Q: What surface does this antibody Fv cover on its target, a phage head-tail adapter protein from an unclassified Sphingobium?

Target: MSFEPDELDAIHAEFAEPITYTGAGLTAEPITAIPSETDAGAFLGPGKTAKRMTFEIRIVDLPGRPRKGDRIVHETGNWTVIEPDRHRSIDAWILTVEESAP

Starting design: VH: QVQLVQSGAEVKKPGASVKVSCKASGYISRSRSMNWVRQAPGQGLEWMGWIIPINGAANYAQKVQGRVTMTADTSTSTAYMDLRSLRSDDTAVYYCARNEYIREGGGYQAKEVWGQGTTVTVSS VL: DIVMTQTPLSLSVTPGQPASISCKSSQSSVDPLIEKARYWYLQKPGQPPQLLIYELSNRVSGVPDRFSGSGSGTDFTLKISRVEAEDVGIYYCMQVIQPPYTFGQGTKVEIK

Here is the predicted structure of the unmutated complex.
């Protein structure tokens, strides 16, 4: 399903949360993103459970292309982008992330 | 090219409120923050907070927490800073500022845009 | 709050001579990408501040190459290789590592 620009604004106004983004031309920039957490099914090692965490960011809100290694700070923690995917129907990047290494 | 144009100077008495506007001329992302910074006469710069226009999320400096409200009207590309219970030490020039990014060739160039400033004078 | 301490607070420089301004933050970030969220501004008389250096060492387009930034840990520095009359004003360092964002006290640069 494709959305009109006003519909995308309304979705972000309702569901998006503040993050700080570094990468794609931004430096520690407060922007909004829609966080989502699902079970990934991947086992990361003894005593760990993999969770798939993503952040949805509108394409127009990033000056450049997001890349592996970009950083996100959210109230849930510090995150590193591992896979950016472009989703045309919602005009957004879906960024798969992992917890940032210390 | 985006310009930030602020409302005119204000003279207020202690205890009053002031609402400063900051209008963007040109297209801006509604999902990036607008910052407010003030500068008392002869003093340095003091960050007051930011607002993200699309949903009104804001972060305020502790010194002004409880007295400040930042809002935005995305339909008019205008941000507002409302400071209440004014004191003489709130006398300052108030600036709005945000980052903009300009495409050049195959990359982006960061550019920070500041409003011209709004002088608020609080005196008996 | 992260306190930003600038040194010196005032400089009087002969035209064509170098200048150096130091800034020390009271704490650093554990994230090396966020650690670089340190900026330098110039405020000329009667004007709003203008950004000169972002992310420790990157010049904003149009800023002369006589300006350079560097830093590590809690310390970072703005250098002007040869001061010119147009460089007069007050220089501020700033951190955007975490709110509240804070500025140094300012360094007034004057020409002798």
């Amino acid at each position: 399903m494709s959305f009109e620009p006003d519909e995308l604004d309304a979705i972000h106004a309702e569901f998006a949360e503040p993050i700080t983004y570094t990468g794609a031309g931004l430096t520690a920039e407060p922007i909004t993103a829609i966080p989502s957490e699902t079970d990934a099914g991947a086992f990361l090692g003894p005593g760990k459970t993999a969770k798939r965490m993503t952040f949805e960011i509108r394409i127009v809100d990033l000056p450049g292309r997001p890349r592996k290694g970009d950083r996100i700070v959210h109230e849930t923690g510090n995150w590193t982008v591992i896979e950016p995917d472009r989703h045309r129907s919602i005009d957004a990047w879906i960024l798969t992330v992992e917890e940032s290494a210390p | 090219q985006v310009q930030l144009v602020q409302s005119g100077a204000e003279v207020k008495k202690p205890g009053a409120s002031v609402k400063v506007s900051c209008k963007a001329s040109g297209y801006i992302s509604r999902s990036r923050s607008m910052n407010w910074v003030r500068q008392a006469p002869g003093q340095g710069l003091e960050w007051m907070g930011w607002i993200i226009p699309i949903n009104g999320a804001a972060n305020y400096a502790q010194k002004v927490q409880g007295r400040v409200t930042m809002t935005a009207d995305t339909s008019t590309s205008t941000a507002y800073m409302d400071l209440r219970s004014l004191r003489s030490d709130d006398t300052a020039v108030y600036y709005c500022a945000r980052n903009e990014y300009i495409r050049e060739g195959g990359g982006y160039q960061a550019k920070e845009v500041w409003g011209q400033g709004t002088t608020v004078t609080v005196s008996s | 709050d992260i306190v930003m301490t600038q040194t010196p607070l005032s400089l009087s420089v002969t035209p064509g001579q170098p200048a150096s301004i130091s800034c020390k933050s009271s704490q650093s970030s554990v994230d090396p990408l966020i650690e670089k969220a340190r900026y330098w501004y110039l405020q000329k008389p009667g004007q709003p501040p203008q950004l000169l250096i972002y992310e420790l060492s990157n010049r904003v387009s149009g800023v002369p190459d006589r300006f350079s930034g560097s830093g590590s840990g809690t310390d970072f520095t703005l250098k002007i290789s040869r001061v010119e009359a147009e460089d007069v004003g007050i220089y501020y360092c700033m951190q955007v590592i975490q709110p509240p964002y804070t500025f140094g006290q300012g360094t007034k640069v004057e020409i002798k």

A: The heavy chain covers a strand at target E29 to T32, nearby loops, and helical patches around D9 and D61. The light chain reaches target T27 and R71. Numbering is sequential along each chain. Every structure and every gain, loss or tie here is computed rather than measured.

Q: Heavy Y101 rests against target G25, L26 and P63. Judge the Y101->L variant: does binding drop?

A: Yes, predicted binding drops, so the starting design remains our baseline, the best so far. The variant cannot be placed reliably on the target. Leucine may fit this patch less well.

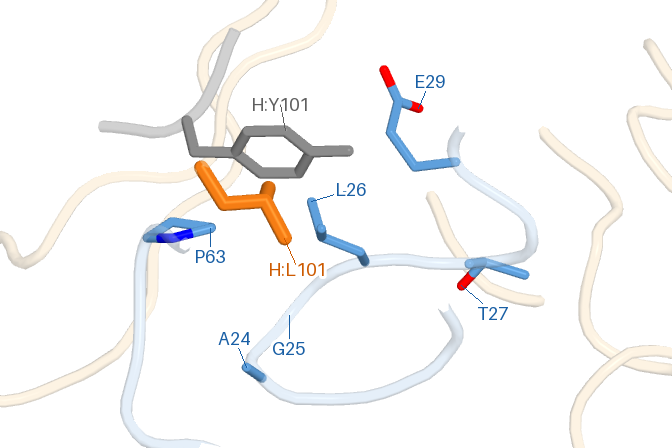
Heavy Y101->L near target G25, L26 and P63, with the old side chain gray, the new one orange and target residues blue. Each close-up shows one of several predicted models, with close polar atoms joined by dashes; the discussion ignores those that don't recur across predictions.

Q: Heavy W50 lies against target P30. Does W50->I, together with heavy Y101->K, make a weaker binder?

A: Yes, weaker in the prediction, and neither edit is kept. No dependable structure emerges. Removing a ring from target P30 or bringing a charge near nonpolar L26 could each hurt, but the effects cannot be separated.

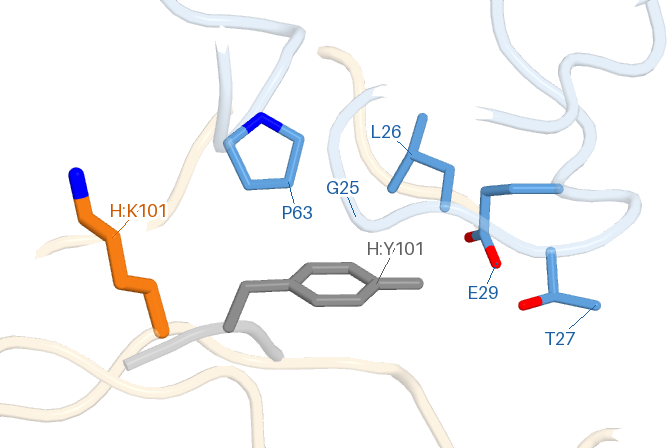
Heavy Y101->K, overlaid on the earlier pose, near target G25, L26 and P63.

Q: Light E55 touches and hydrogen-bonds to target T27. Is E55->L predicted to strengthen or weaken binding?

A: To weaken it, so glutamate stays. The new geometry is uncertain, but leucine's side chain cannot hydrogen-bond to threonine, a likely cost.

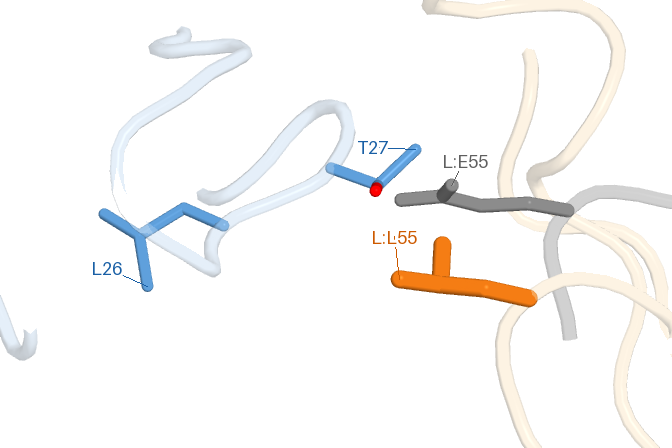
Light E55->L beside target L26 and T27.

Q: Heavy R30 forms a salt bridge with target D9. Is R30->T an improvement?

A: Yes, a predicted improvement, and it becomes the baseline. Threonine trades the bridge for a hydrogen bond to target R58, while light I34 gains contact with target T22. A small neutral residue may suit the neighborhood of that positive R58 better than another arginine does.

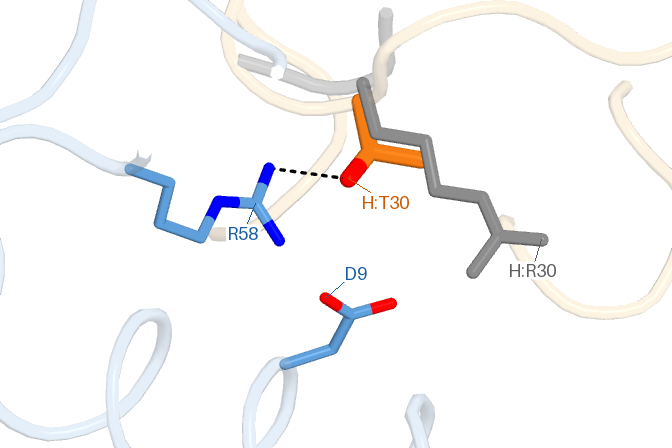
Heavy R30->T with target D9 and R58.

Q: Heavy I52 sits against target P30, I31 and T32. I'm deciding whether to order I52->L. Is it better or worse than the baseline?

A: Neither; predicted binding is about the same, and isoleucine stays. Leucine keeps those contacts and adds target P18, but heavy T30 loses its bond to target R58 and light I34 leaves target T22. The gain and losses may cancel.

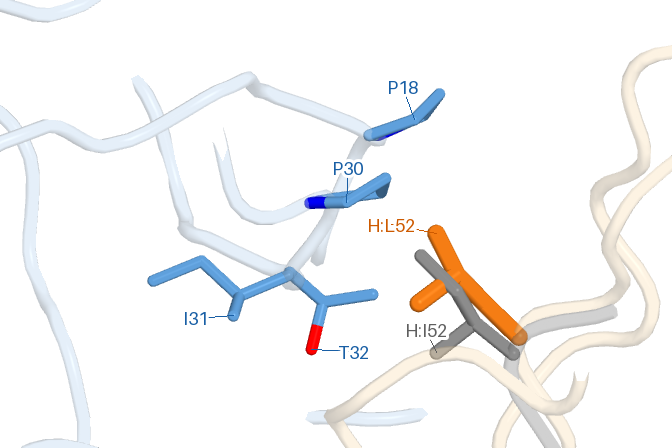
Heavy I52->L with target P18, P30, I31 and T32.

Q: Heavy Y101 now touches target L26 and P63 and hydrogen-bonds to E29, while heavy Y108 meets target G25 and P63. Classify Y101->V with Y108->M: affinity-enhancing, affinity-reducing or neutral?

A: Strongly affinity-reducing, as modelled, so the baseline stands. The binding arrangement is unresolved. Removing both rings may leave this patch poorly covered, though neither edit can be blamed alone.

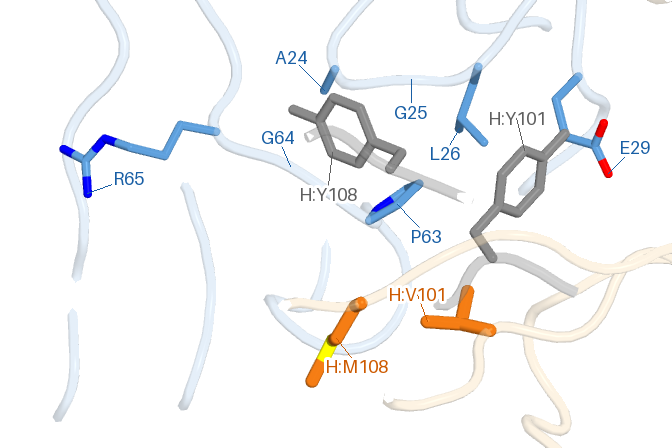
Heavy Y101->V and Y108->M, overlaid on the earlier pose, near target G25, L26, E29 and P63.

Q: On the light chain, Y101 only grazes target A28 and P30. Judge light Y101->F: does binding drop?

A: Yes, predicted binding falls sharply, and tyrosine stays. Only a hydroxyl is removed, yet no reliable complex results. Such faint contacts do not explain a loss this large.

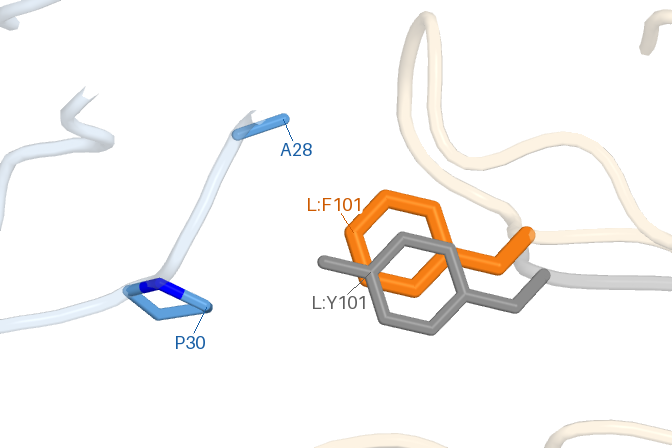
Light Y101->F near target A28 and P30.

Q: Heavy S33 touches target P30, and heavy N99 hydrogen-bonds to target E29. Would S33->I with N99->Y make a weaker binder?

A: Yes, it is computed to be far weaker, and both edits are dropped. Without a trustworthy structure, one guess is that the bulkier side chains, separately or together, crowd the target strand.

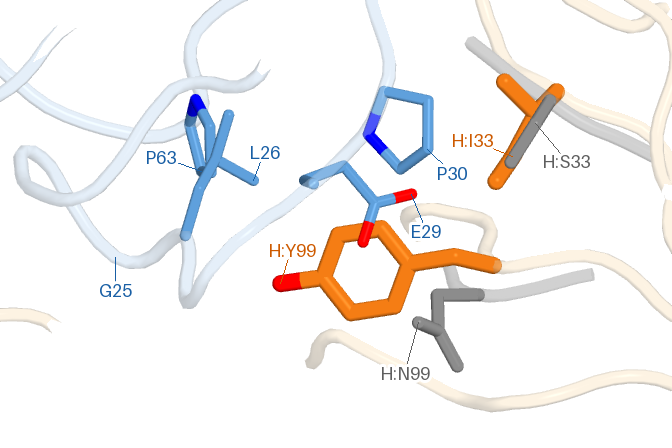
Heavy S33->I and N99->Y, overlaid on the earlier pose, near target E29 and P30.

Q: Is light Y101->D, replacing the tyrosine that skims target A28 and P30, predicted to strengthen or weaken binding?

A: To weaken it greatly, so the baseline is unchanged. Its placement is again uncertain. Since phenylalanine also fares badly, ring and hydroxyl together may help hold the binding loops in shape.

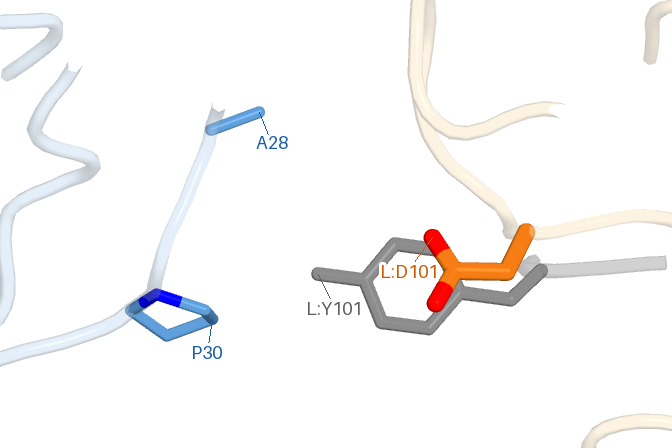
Light Y101->D near target A28 and P30.

Q: Heavy S29 hydrogen-bonds to target D61. Does S29->N represent an improvement?

A: Yes, the prediction improves, making this the baseline. Asparagine keeps that bond and also reaches the backbone of target V60, plausibly the benefit of its longer side chain. Heavy W50 and I52 pick up target P18, although heavy T30 loses its bond to target R58.

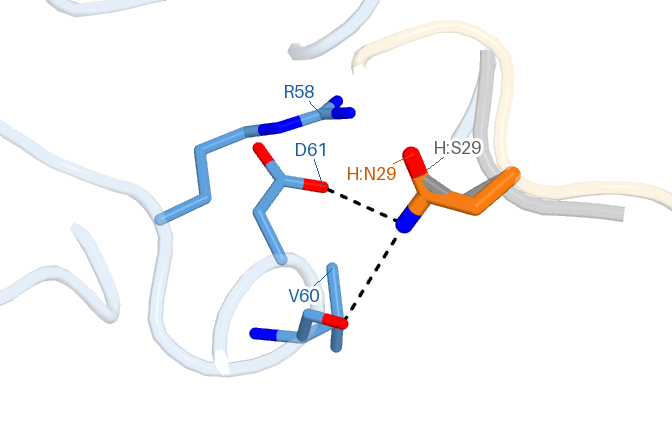
Heavy S29->N with target R58, V60 and D61.

Q: Heavy R103 just brushes target P63. If I order R103->E, should I expect better or worse binding than the baseline?

A: Worse; expected binding drops, so this variant is set aside. Glutamate finds no lasting contact with the target. The charge reversal might affect the loop or its surroundings, but the contacts offer no clear explanation.

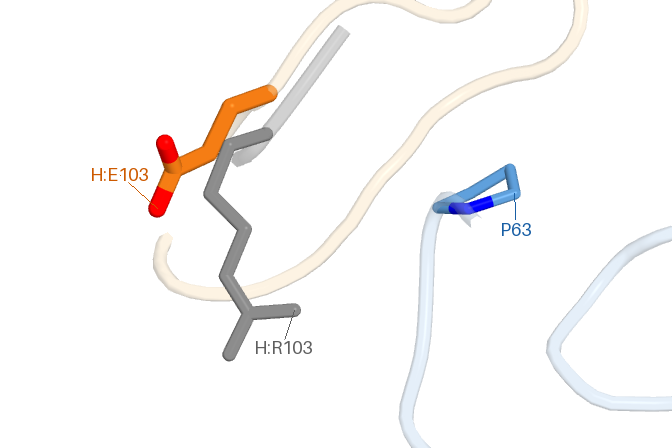
Heavy R103->E near target P63.

Q: Heavy R32 lies along target E29 and I31 and hydrogen-bonds to the D61 backbone. Light Y39 touches target T27. How would you classify heavy R32->T with light Y39->E?

A: As strongly affinity-reducing in the prediction; neither is kept. There is no credible structure to inspect. Threonine is probably too short to span arginine's contacts, and glutamate replaces an aromatic surface with a charge. Either could be responsible.

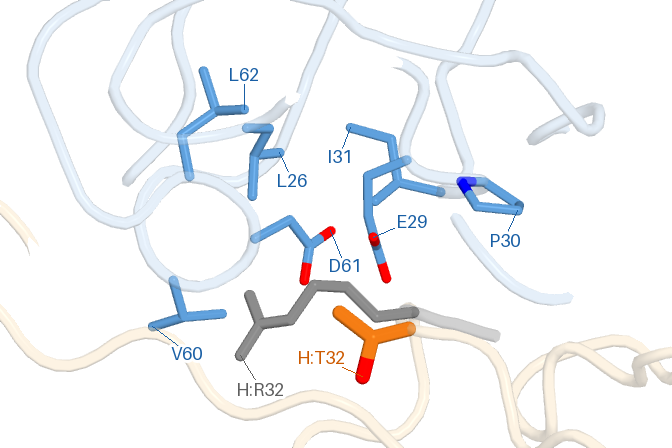
Heavy R32->T with target E29, I31 and D61.

Q: Heavy N29 hydrogen-bonds to target D61 and the V60 backbone. Judge N29->T: does binding drop?

A: Yes, modelled binding drops steeply, so asparagine stays. Threonine holds target D61 but loses V60, and heavy S31 loses a hydrogen bond to target T32. Shorter reach probably matters, and threonine's branching may also disturb the loop.

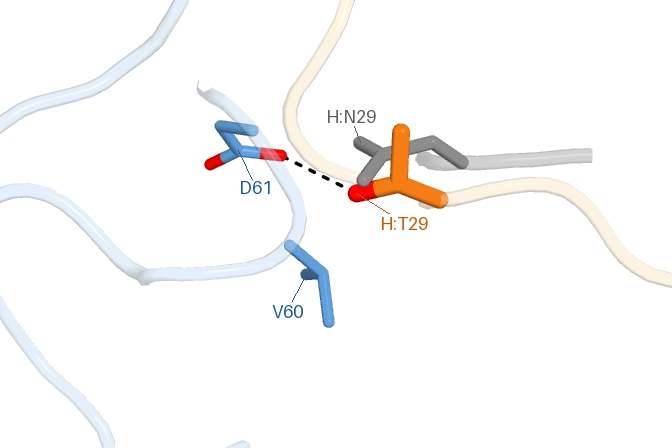
Heavy N29->T with target V60 and D61.

Q: Heavy S31 pairs backbone to backbone with target T32 and also hydrogen-bonds to T32, R58 and D61. Heavy Y101 touches target L26 and P63 and bonds to E29. Does S31->G with Y101->V make a weaker binder?

A: Not weaker; predicted stronger, in fact, and both edits join the baseline. Glycine keeps the backbone pairing and bonds to target D61 through its own backbone. Valine nestles against target G25, L26 and P63. Target R58 gains a hydrogen bond from heavy T30 and contact with heavy I54, while heavy N29 loses its bond to target D61.

Glycine may let the loop settle differently. A ring at heavy 101 is evidently dispensable here, with heavy Y108 intact, but neither edit can take the credit alone.

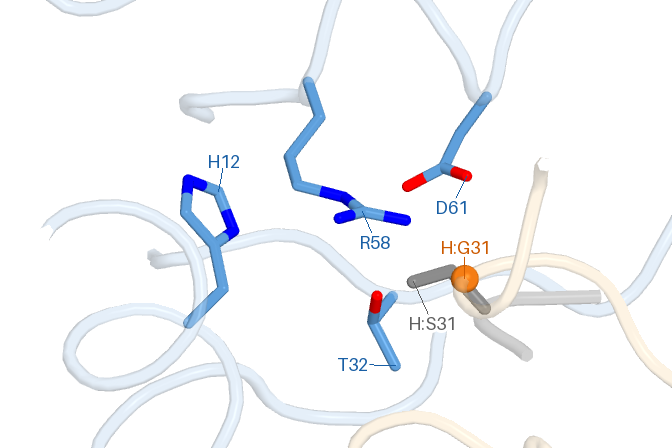
Heavy S31->G with target T32, R58 and D61.

Q: Heavy N99 hydrogen-bonds to target E29, and heavy R103 lightly skirts target P63, G64 and R65. Is N99->R with R103->E predicted to strengthen or weaken binding?

A: To strengthen it, and both edits are kept. Heavy R99 forms a salt bridge with target E29, while heavy E103 only grazes target P63 and G64. Heavy N29 gains a bond to target R58, though heavy G31 loses its bonds to target T32 and D61, and heavy R32 leaves target I31. Since R103->E alone hurts an earlier baseline, the salt bridge is the likelier source of the gain.

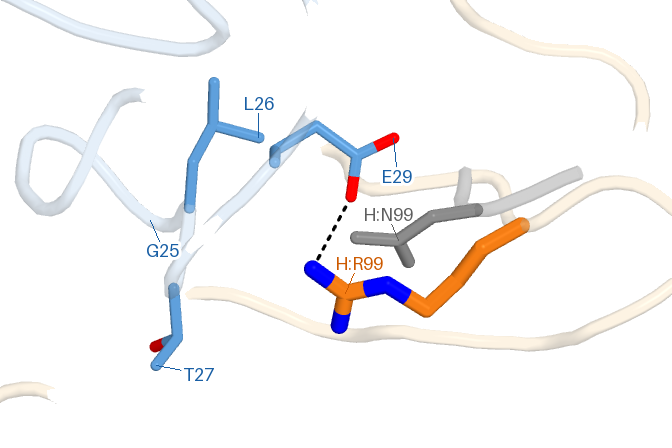
Heavy N99->R with target G25, L26, T27 and E29.

Q: Which design is best overall?

A: The one carrying heavy S29->N, R30->T, S31->G, N99->R, Y101->V and R103->E, with the light chain unchanged. It is predicted to bind far better than the start, and its interface is modelled with confidence.

Final design: VH: QVQLVQSGAEVKKPGASVKVSCKASGYINTGRSMNWVRQAPGQGLEWMGWIIPINGAANYAQKVQGRVTMTADTSTSTAYMDLRSLRSDDTAVYYCARREVIEEGGGYQAKEVWGQGTTVTVSS VL: DIVMTQTPLSLSVTPGQPASISCKSSQSSVDPLIEKARYWYLQKPGQPPQLLIYELSNRVSGVPDRFSGSGSGTDFTLKISRVEAEDVGIYYCMQVIQPPYTFGQGTKVEIK

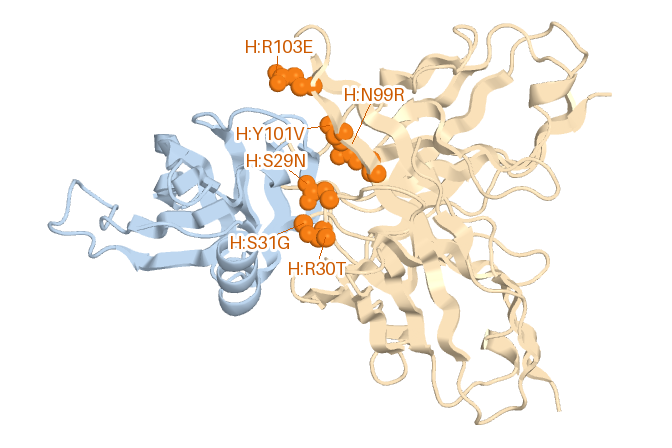
The final complex, with the target pale blue, the binder pale orange and side chains that differ from the start as orange spheres.

Q: What does this target want from a binder?

A: The predictions favor arginine at heavy 99, opposite target E29. Around target R58, V60 and D61 they favor neutral residues: asparagine at heavy 29, threonine at 30 and, as part of a paired edit, glycine at 31. Heavy R32 reaches the backbone there.

The favored design also gives nonpolar cover to target P30 through heavy W50 and I52, and to the target's G25, L26 and P63 patch through heavy V101 and Y108. Light E55 offers a polar partner to target T27, and light D31, never varied, pairs with target R71.

The predictions argue against threonine at heavy 29, leucine at heavy 101 or light 55, and reversing the charge at heavy 103 alone. They also disfavor the paired edits that enlarge heavy 33 and 99, replace heavy Y101 along with W50 or Y108, or replace heavy R32 and light Y39. And they favor keeping light Y101, however little of the target it touches.